A lone tryptophan stood out in an otherwise largely polar and aliphatic site, formed by helices and adjoining loops of the SGNH hydrolase-type esterase domain-containing protein of Lacticaseibacillus brantae. A script made substitutions in a 65-residue minibinder against this target, each time starting from the best design so far, which also served as the comparison. All structures and binding changes described here were computed predictions, and none was measured.

Target: MALGDSLAAGYYTTTEKNSYQYLVANQLKNQGYQVSLDGFWQAGATLQGFASPKINRVIAMVPDIITLEYGTNEQDRTNPNYASPKQYQHQLTSVIATLQAKLPKAKILVLTSWLAETAADYTAVVKQVAKQQHVTVVNLTPIWQETDNISTPATRSFQGQGDNYHPNDAGNRAIAKAIMAQLNHLLK

Starting design: MIKEFEVLDTYTARGKEYALLAYYADENIYGIIVEIKKNYEVGDIVEVEVELKGDKYVVIKLINN

The predicted pose of the binder on its target:
């Protein structure tokens, strides 16, 4: 199950199938797993404003694998759901603890912040929370540091025109590869 | 000013090595990313010369890098 914001929604891959959650699902299928891809994602989504209200629906679906992709929109001070690093730490800890209590067999992967001015603060939060809660981190920092992984205004996407912020097809392949590296360990 | 940071991660990007470092104060986590020139391990404590601009630490240099 993928829970996330615009990255999970496929901003800005050429097609929906090139978004990272679909690439991961297809790679798992190619490895012989029976896969059902479900999730909740929306452009501009935050953990508190979007994921937390849906937590009971997530639990009821009894997912085997959960990816959490947040932190990028929380650091926008103009967002009504802005969360400081301390507030995001509390919110992320609470969501993970609830998922662990209700879904003790689920594998939880937490993606770090995408490209933003304060991305290092929120990435440090994810690393610390994941260490405390014993969940897996997928570090996106090296992926967005590669400019070839970032969309441009020339990027043509099923979601529209690219923007110099969101990942393109190459960025989504790199994210999917990073997720699969962790899943290959967790599923063995 | 010089602060003690914990190494949370190391990684390669664009042919260079980096570390994600964290400083903990007043129940807050402050993160920085720095290029590294020698091997560091997760959990290492390192000294970083930083300047506080608003509520964000800006790296001047990693000490003894």
């Amino acid at each position: 199950m993928a829970l996330g914001d615009s990255l999970a929604a496929g901003y800005y891959t050429t097609t929906e199938k090139n978004s990272y959650q679909y690439l991961v699902a297809n790679q798992l299928k190619n490895q012989g797993y029976q896969v059902s891809l479900d999730g909740f994602w929306q452009a501009g989504a935050t953990l508190q404003g979007f994921a937390s209200p849906k937590i009971n629906r997530v639990i009821a679906m009894v997912p085997d694998i959960i990816t959490l992709e947040y932190g990028t929109n929380e650091q926008d001070r103009t967002n009504p759901n802005y969360a400081s690093p301390k507030q995001y730490q509390h919110q992320l800890t609470s969501v993970i603890a609830t998922l662990q209590a209700k879904l003790p067999k689920a594998k939880i992967l937490v993606l770090t912040s995408w490209l933003a001015e304060t991305a290092a603060d929120y990435t440090a939060v994810v690393k610390q929370v994941a260490k405390q809660q014993h969940v897996t981190v997928v570090n996106l920092t090296p992926i967005w540091q590669e400019t070839d992984n970032i969309s441009t205004p020339a990027t043509r996407s099923f979601q529209g025109q690219g923007d110099n912020y969101h990942p393109n097809d190459a960025g989504n392949r790199a994210i999917a590869k990073a997720i699969m590296a962790q899943l290959n360990h967790l599923l063995k | 000013m010089i602060k003690e940071f914990e190494v949370l991660d190391t990684y390669t990007a664009r042919g260079k090595e980096y570390a994600l470092l964290a400083y903990y104060a007043d129940e807050n986590i402050y993160g920085i990313i720095v290029e590294i020139k020698k091997n560091y391990e997760v959990g290492d404590i390192v000294e970083v010369e930083v300047e506080l601009k608003g509520d964000k630490y800006v790296v001047i240099k990693l000490i003894n890098n």

At the start, the binder's first strand ran from target A124 and K127 to P142 and Q145. Its second and third strands faced the helix carrying target A120 to Q128, and its loops reached target R77, K86 and E146.

## Design 1

Y11->M + N28->K was expected to hurt binding. Binder Y11, on the first strand, had rested against target T141, P142 and Q145 and hydrogen-bonded to Q145, while loop residue N28 only grazed target K86. The variant could not be placed reliably on the target. Losing the ring and its hydroxyl was a plausible cause, as was bringing a lysine near K86.

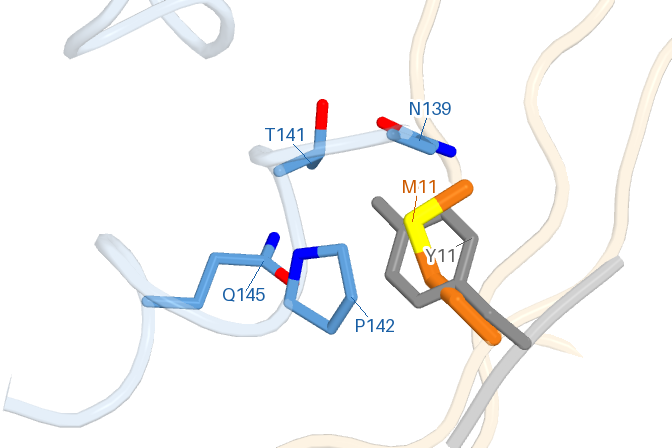
Binder Y11->M beside target N139, T141, P142 and Q145, with the old side chain in gray, the new one in orange and target residues in blue. Each close-up shows one of several predicted models, with close polar atoms joined by dashes; the discussion ignores those that don't recur across predictions.

## Design 2

A22->P was also expected to hurt. Both residues made only marginal contact with target A124, but the surroundings shifted: binder L20 moved from target A120 to A124, binder D55 lost its salt bridge to target R77, and binder Y30 and K56 engaged target D121. Proline lacks a backbone NH and may have distorted the second strand.

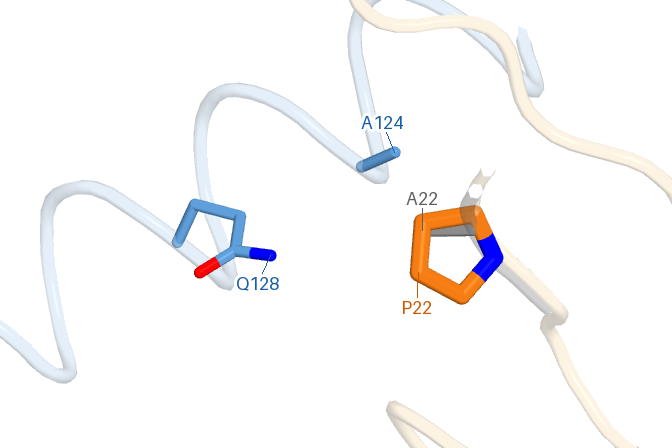
Binder A22->P with target A124 and Q128.

## Design 3

With I29->K, the expectation was that binding would be badly hurt. On the binder's third strand, I29 had lain against target A124, V125 and Q128, and with lysine there the predicted placement became uncertain. A flexible, charged side chain was probably a poor replacement for a branched hydrocarbon on this partly apolar patch.

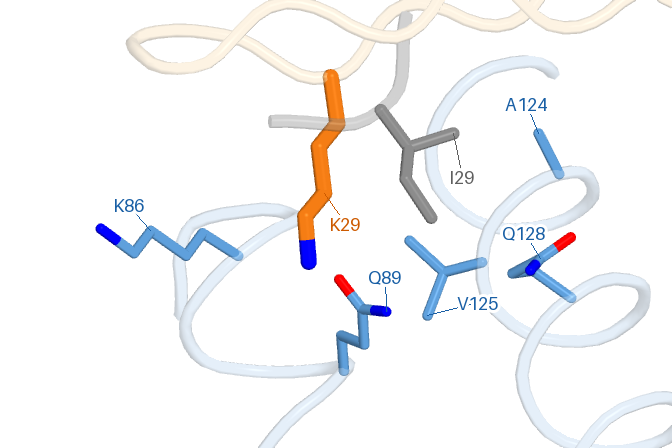
Binder I29->K, laid onto the earlier design's pose, with target K86, Q89, A124, V125 and Q128.

## Design 4

K56->H was expected to help and was carried forward. The lysine, on the binder's fifth strand, had only brushed target E117 and T118, whereas histidine settled against T118. Its compact ring may have suited this loop better than a long, mobile chain. Elsewhere, binder R14 exchanged a hydrogen bond to the backbone of target Q145 for a salt bridge with target E146.

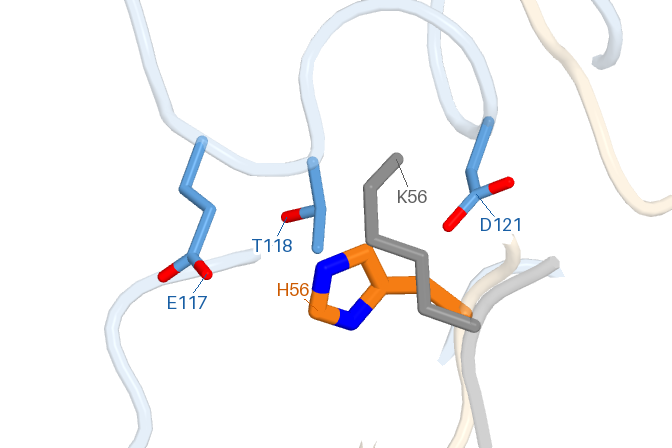
Binder K56->H with target E117, T118 and D121.

## Design 5

L20->F was expected to hurt considerably. Leucine on the binder's second strand had contacted target A120 and T123. Phenylalanine reached A124 and K127 as well, but binder D9 no longer lay against K127. The wider contact may have crowded the lysine with a bulky ring that offered it no hydrogen bond.

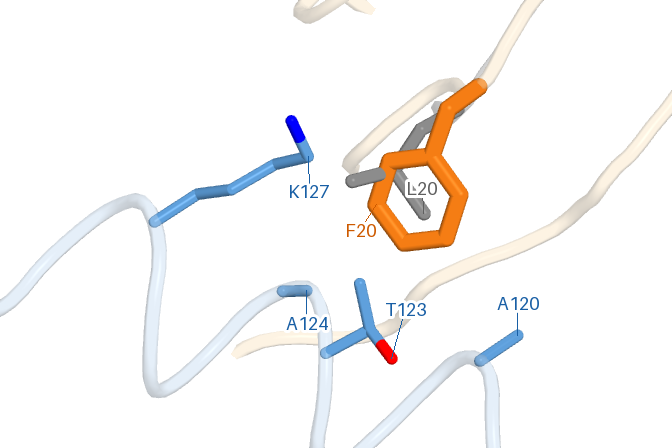
Binder L20->F with target A120, T123, A124 and K127.

## Design 6

The pair L8->R + I29->A was expected to hurt severely. Binder L8, on the first strand, and I29 had both contacted target A124, with I29 also covering V125 and Q128. No dependable binding arrangement emerged without them. Arginine brought positive charge near target K127 and alanine removed apolar bulk, so either could have been responsible.

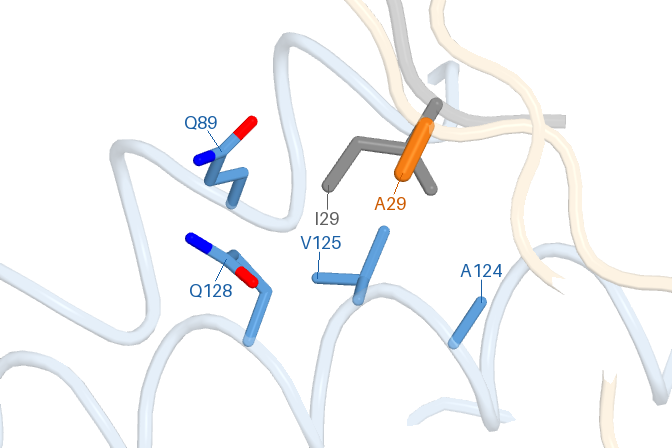
Binder I29->A, laid onto the earlier design's pose, with target Q89, A124, V125 and Q128.

## Design 7

Y24->F was expected to help and entered the best design so far. The second-strand tyrosine had hydrogen-bonded to target Q128 at the start but by now hardly reached it, whereas phenylalanine sat against it. Dropping an unused hydroxyl perhaps let the ring approach more closely. Binder I29 also shifted from target A124 and Q128 toward K86, and binder E27 lost its salt bridge to K86.

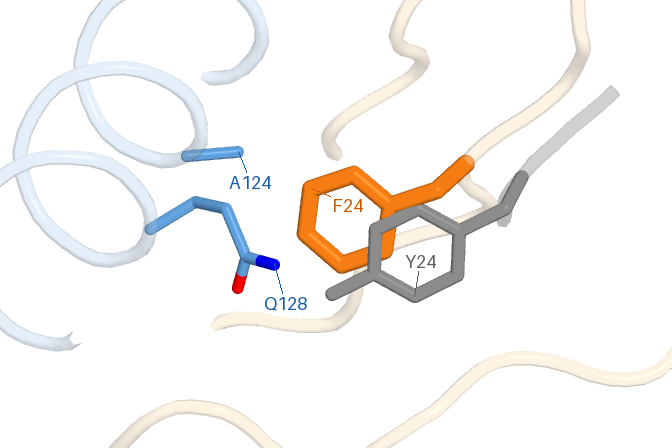
Binder Y24->F with target A124 and Q128.

## Design 8

Together, Y18->W + A25->T were expected to help, and both were kept. Before and after, binder position 18 on the second strand only skirted target Q145, and loop position 25 only skirted target K86. The contacts did not explain the gain or show which substitution supplied it.

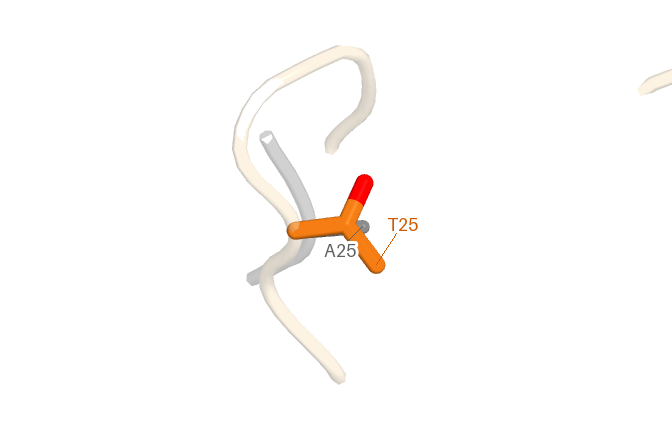
Binder A25->T, with no target residue close enough to be drawn.

## Design 9

Y11->D + T25->N + N39->K was expected to hurt a great deal. Aspartate at binder position 11 retained contact with target P142 but gave up T141 and Q145, including the hydrogen bond. Binder A13 lost target P142, while binder W18 moved onto target Q145. Position 25 stayed marginal and position 39 had no lasting target contact, making the missing tyrosine the likeliest cause, though it was not isolated.

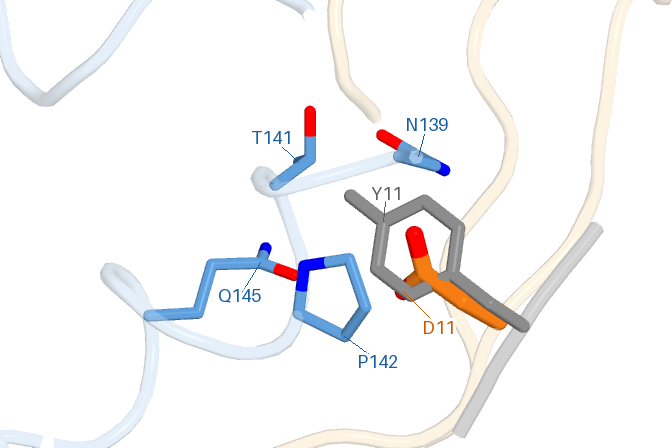
Binder Y11->D with target N139, T141, P142 and Q145.

## Design 10

D9->T + L20->I + G31->Y was likewise expected to hurt greatly, and the variant's position on the target was unresolved. Binder D9 had formed a salt bridge with target K127 and a hydrogen bond with N139. Binder L20 had contacted target A120 and T123, and the backbone of binder G31 had hydrogen-bonded to target D121. Threonine removed the charge, isoleucine moved the side-chain branch, and tyrosine added bulk where the third strand approached the helix. Their effects could not be separated.

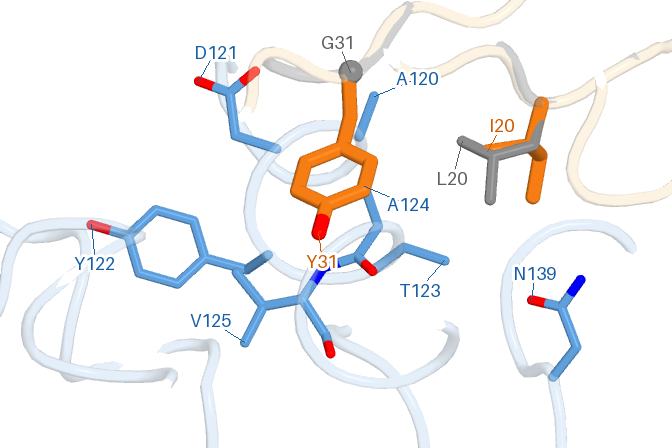
Binder G31->Y and L20->I, laid onto the earlier design's pose, with target A120, D121, Y122, T123, A124, V125 and N139.

## Design 11

I32->V + I60->K was expected to make little difference and was not retained. Either residue at position 32 of the binder's third strand only grazed target A120, and position 60 on the fifth strand formed no persistent contact. Both apparently lay outside the working interface.

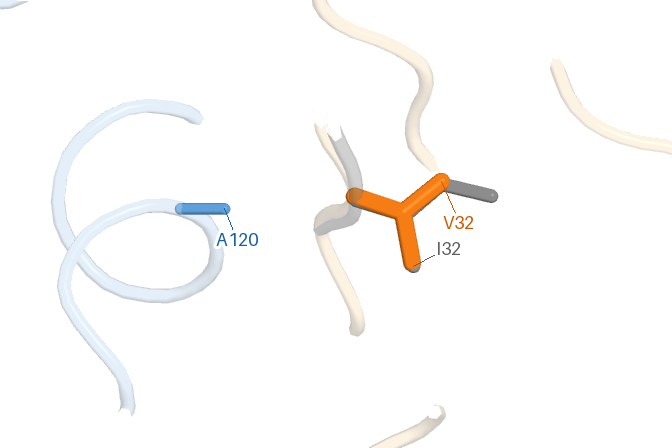
Binder I32->V with target A120.

## Design 12

I45->L was expected neither to help nor to hurt, and isoleucine stayed. This conservative exchange on the binder's fourth strand involved no consistent target contact before or after.

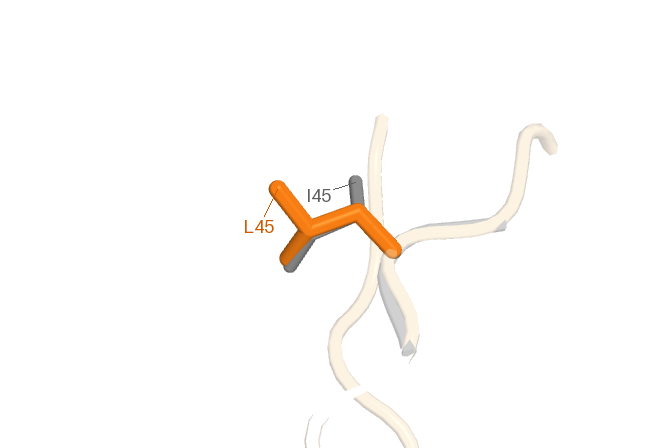
Binder I45->L, with no target residue close enough to be drawn.

## Design 13

L20->H + L21->A + N64->G was expected to help, and all three were carried forward. Like phenylalanine earlier, binder H20 extended from target A120 and T123 to A124 and K127, but it also hydrogen-bonded to the A120 backbone and to K127. A ring able to donate and accept hydrogen bonds plausibly suited this spot better than an apolar one. Binder positions 21 and 64 had no stable target contacts, although their contribution could not be excluded.

Elsewhere, binder L8 gained contact with target K127, binder R14 recovered its bond to the backbone of target Q145, and binder A13 lost target P142.

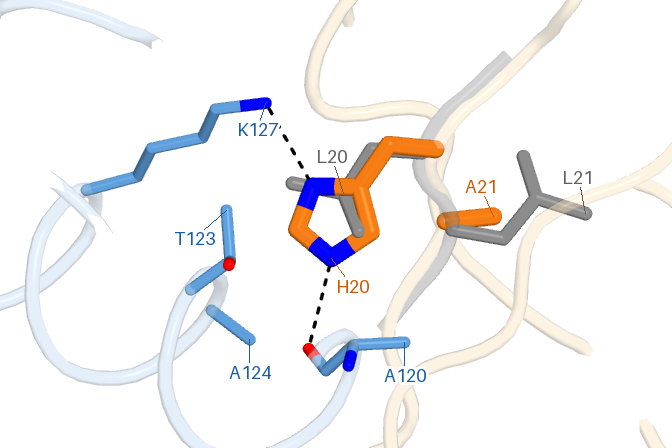
Binder L20->H and L21->A with target A120, T123, A124 and K127.

## Design 14

The combination W18->Y + H56->N + V59->L was expected to hurt. By this stage binder H56 lay against target E117 and T118 and hydrogen-bonded to E117, whereas asparagine only brushed T118 and D121. Binder position 18 remained marginal, position 59 stayed off the interface, and A13 regained target P142. The lost histidine contacts offered the simplest explanation, but reverting W18 may also have mattered.

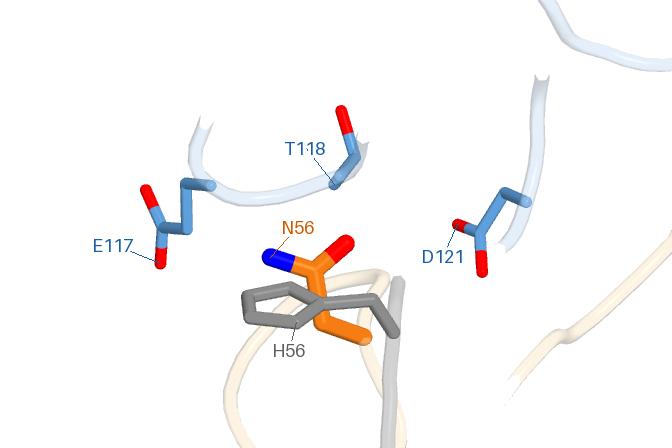
Binder H56->N with target E117, T118 and D121.

## Design 15

Y30->F was expected to leave binding essentially unchanged and was set aside. With or without its hydroxyl, this ring on the binder's third strand made only glancing contact with target D121.

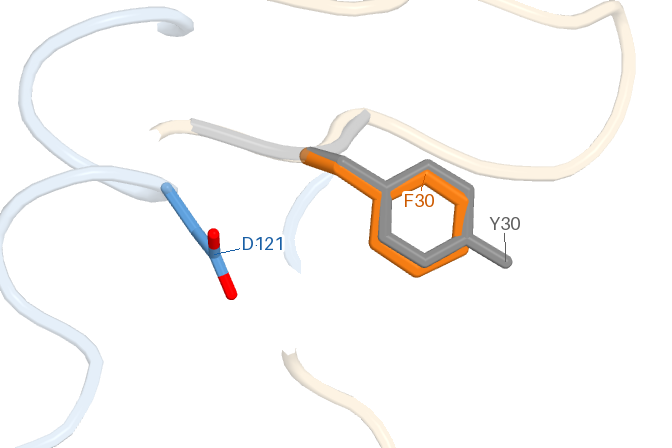
Binder Y30->F with target D121.

## Design 16

D26->N + I29->Q + H56->Y was expected to hurt markedly. Binder I29 had by now nestled among target P85, K86, Q89 and V125, H56 had engaged target E117 and T118, and loop residue D26 had just reached target K86. The variant had no trustworthy predicted placement. This fitted a preference for a sizeable apolar residue at position 29, although the larger ring at 56 or the lost charge at 26 could have contributed.

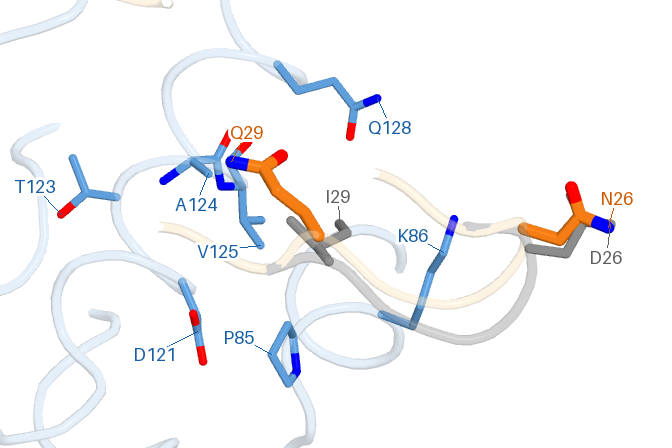
Binder I29->Q and D26->N, laid onto the earlier design's pose, with target P85, K86, D121, T123, A124, V125 and Q128.

## Design 17

L8->P + R14->N was expected to hurt substantially. Proline at binder position 8 kept target K127 but lost A124, and may have disturbed the first strand. In the binder's loop, asparagine preserved the backbone hydrogen bond to target E146 but lacked arginine's other contacts with Q145 and E146. Binder A13 also slid from target Q145 to P142. Either substitution could have caused the decline.

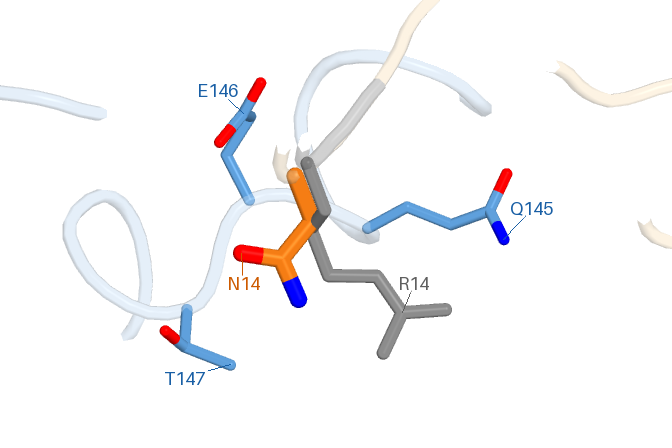
Binder R14->N with target Q145, E146 and T147.

## The final design

Design 13 was the best overall, with a confidently modelled interface and far better predicted binding than the start. It carried Y18->W + L20->H + L21->A + Y24->F + A25->T + K56->H + N64->G.

Final design: MIKEFEVLDTYTARGKEWAHAAYFTDENIYGIIVEIKKNYEVGDIVEVEVELKGDHYVVIKLIGN

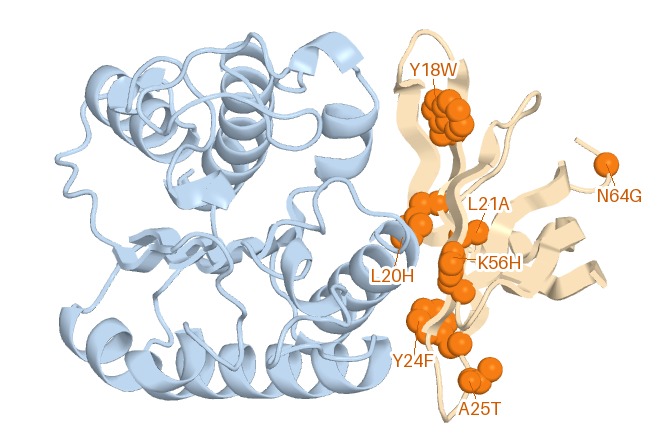
The final complex, with the target in pale blue, the binder in pale orange and side chains that differ from the start as orange spheres.

## What the predictions favored

Along the central target helix, the predictions favored a branched apolar residue at binder position 29, against target P85, K86, Q89 and V125, and phenylalanine at 24, against target Q128. They also favored histidine at 56, beside target E117 and T118, and, with less direct evidence, a hydrogen-bonding histidine at 20, between target A120 and K127.

Several starting residues appeared worth keeping, although they were only changed in combination. These were binder L8 against target A124 and K127, acidic D9 at K127 and N139, aromatic Y11 across T141 to Q145, long-chained R14 at Q145 and E146, and small G31 beside D121. Binder I33, against target A120, T141 and W144, and D55, paired with target R77, also served the interface but were never varied.

The clearest substitutions to avoid were lysine at binder position 29, phenylalanine at 20 and proline at 22. Alanine or glutamine at 29, and replacing the ring at 11, also accompanied predicted losses, while the substitutions tried at 30, 32, 45 and 60 made little predicted difference.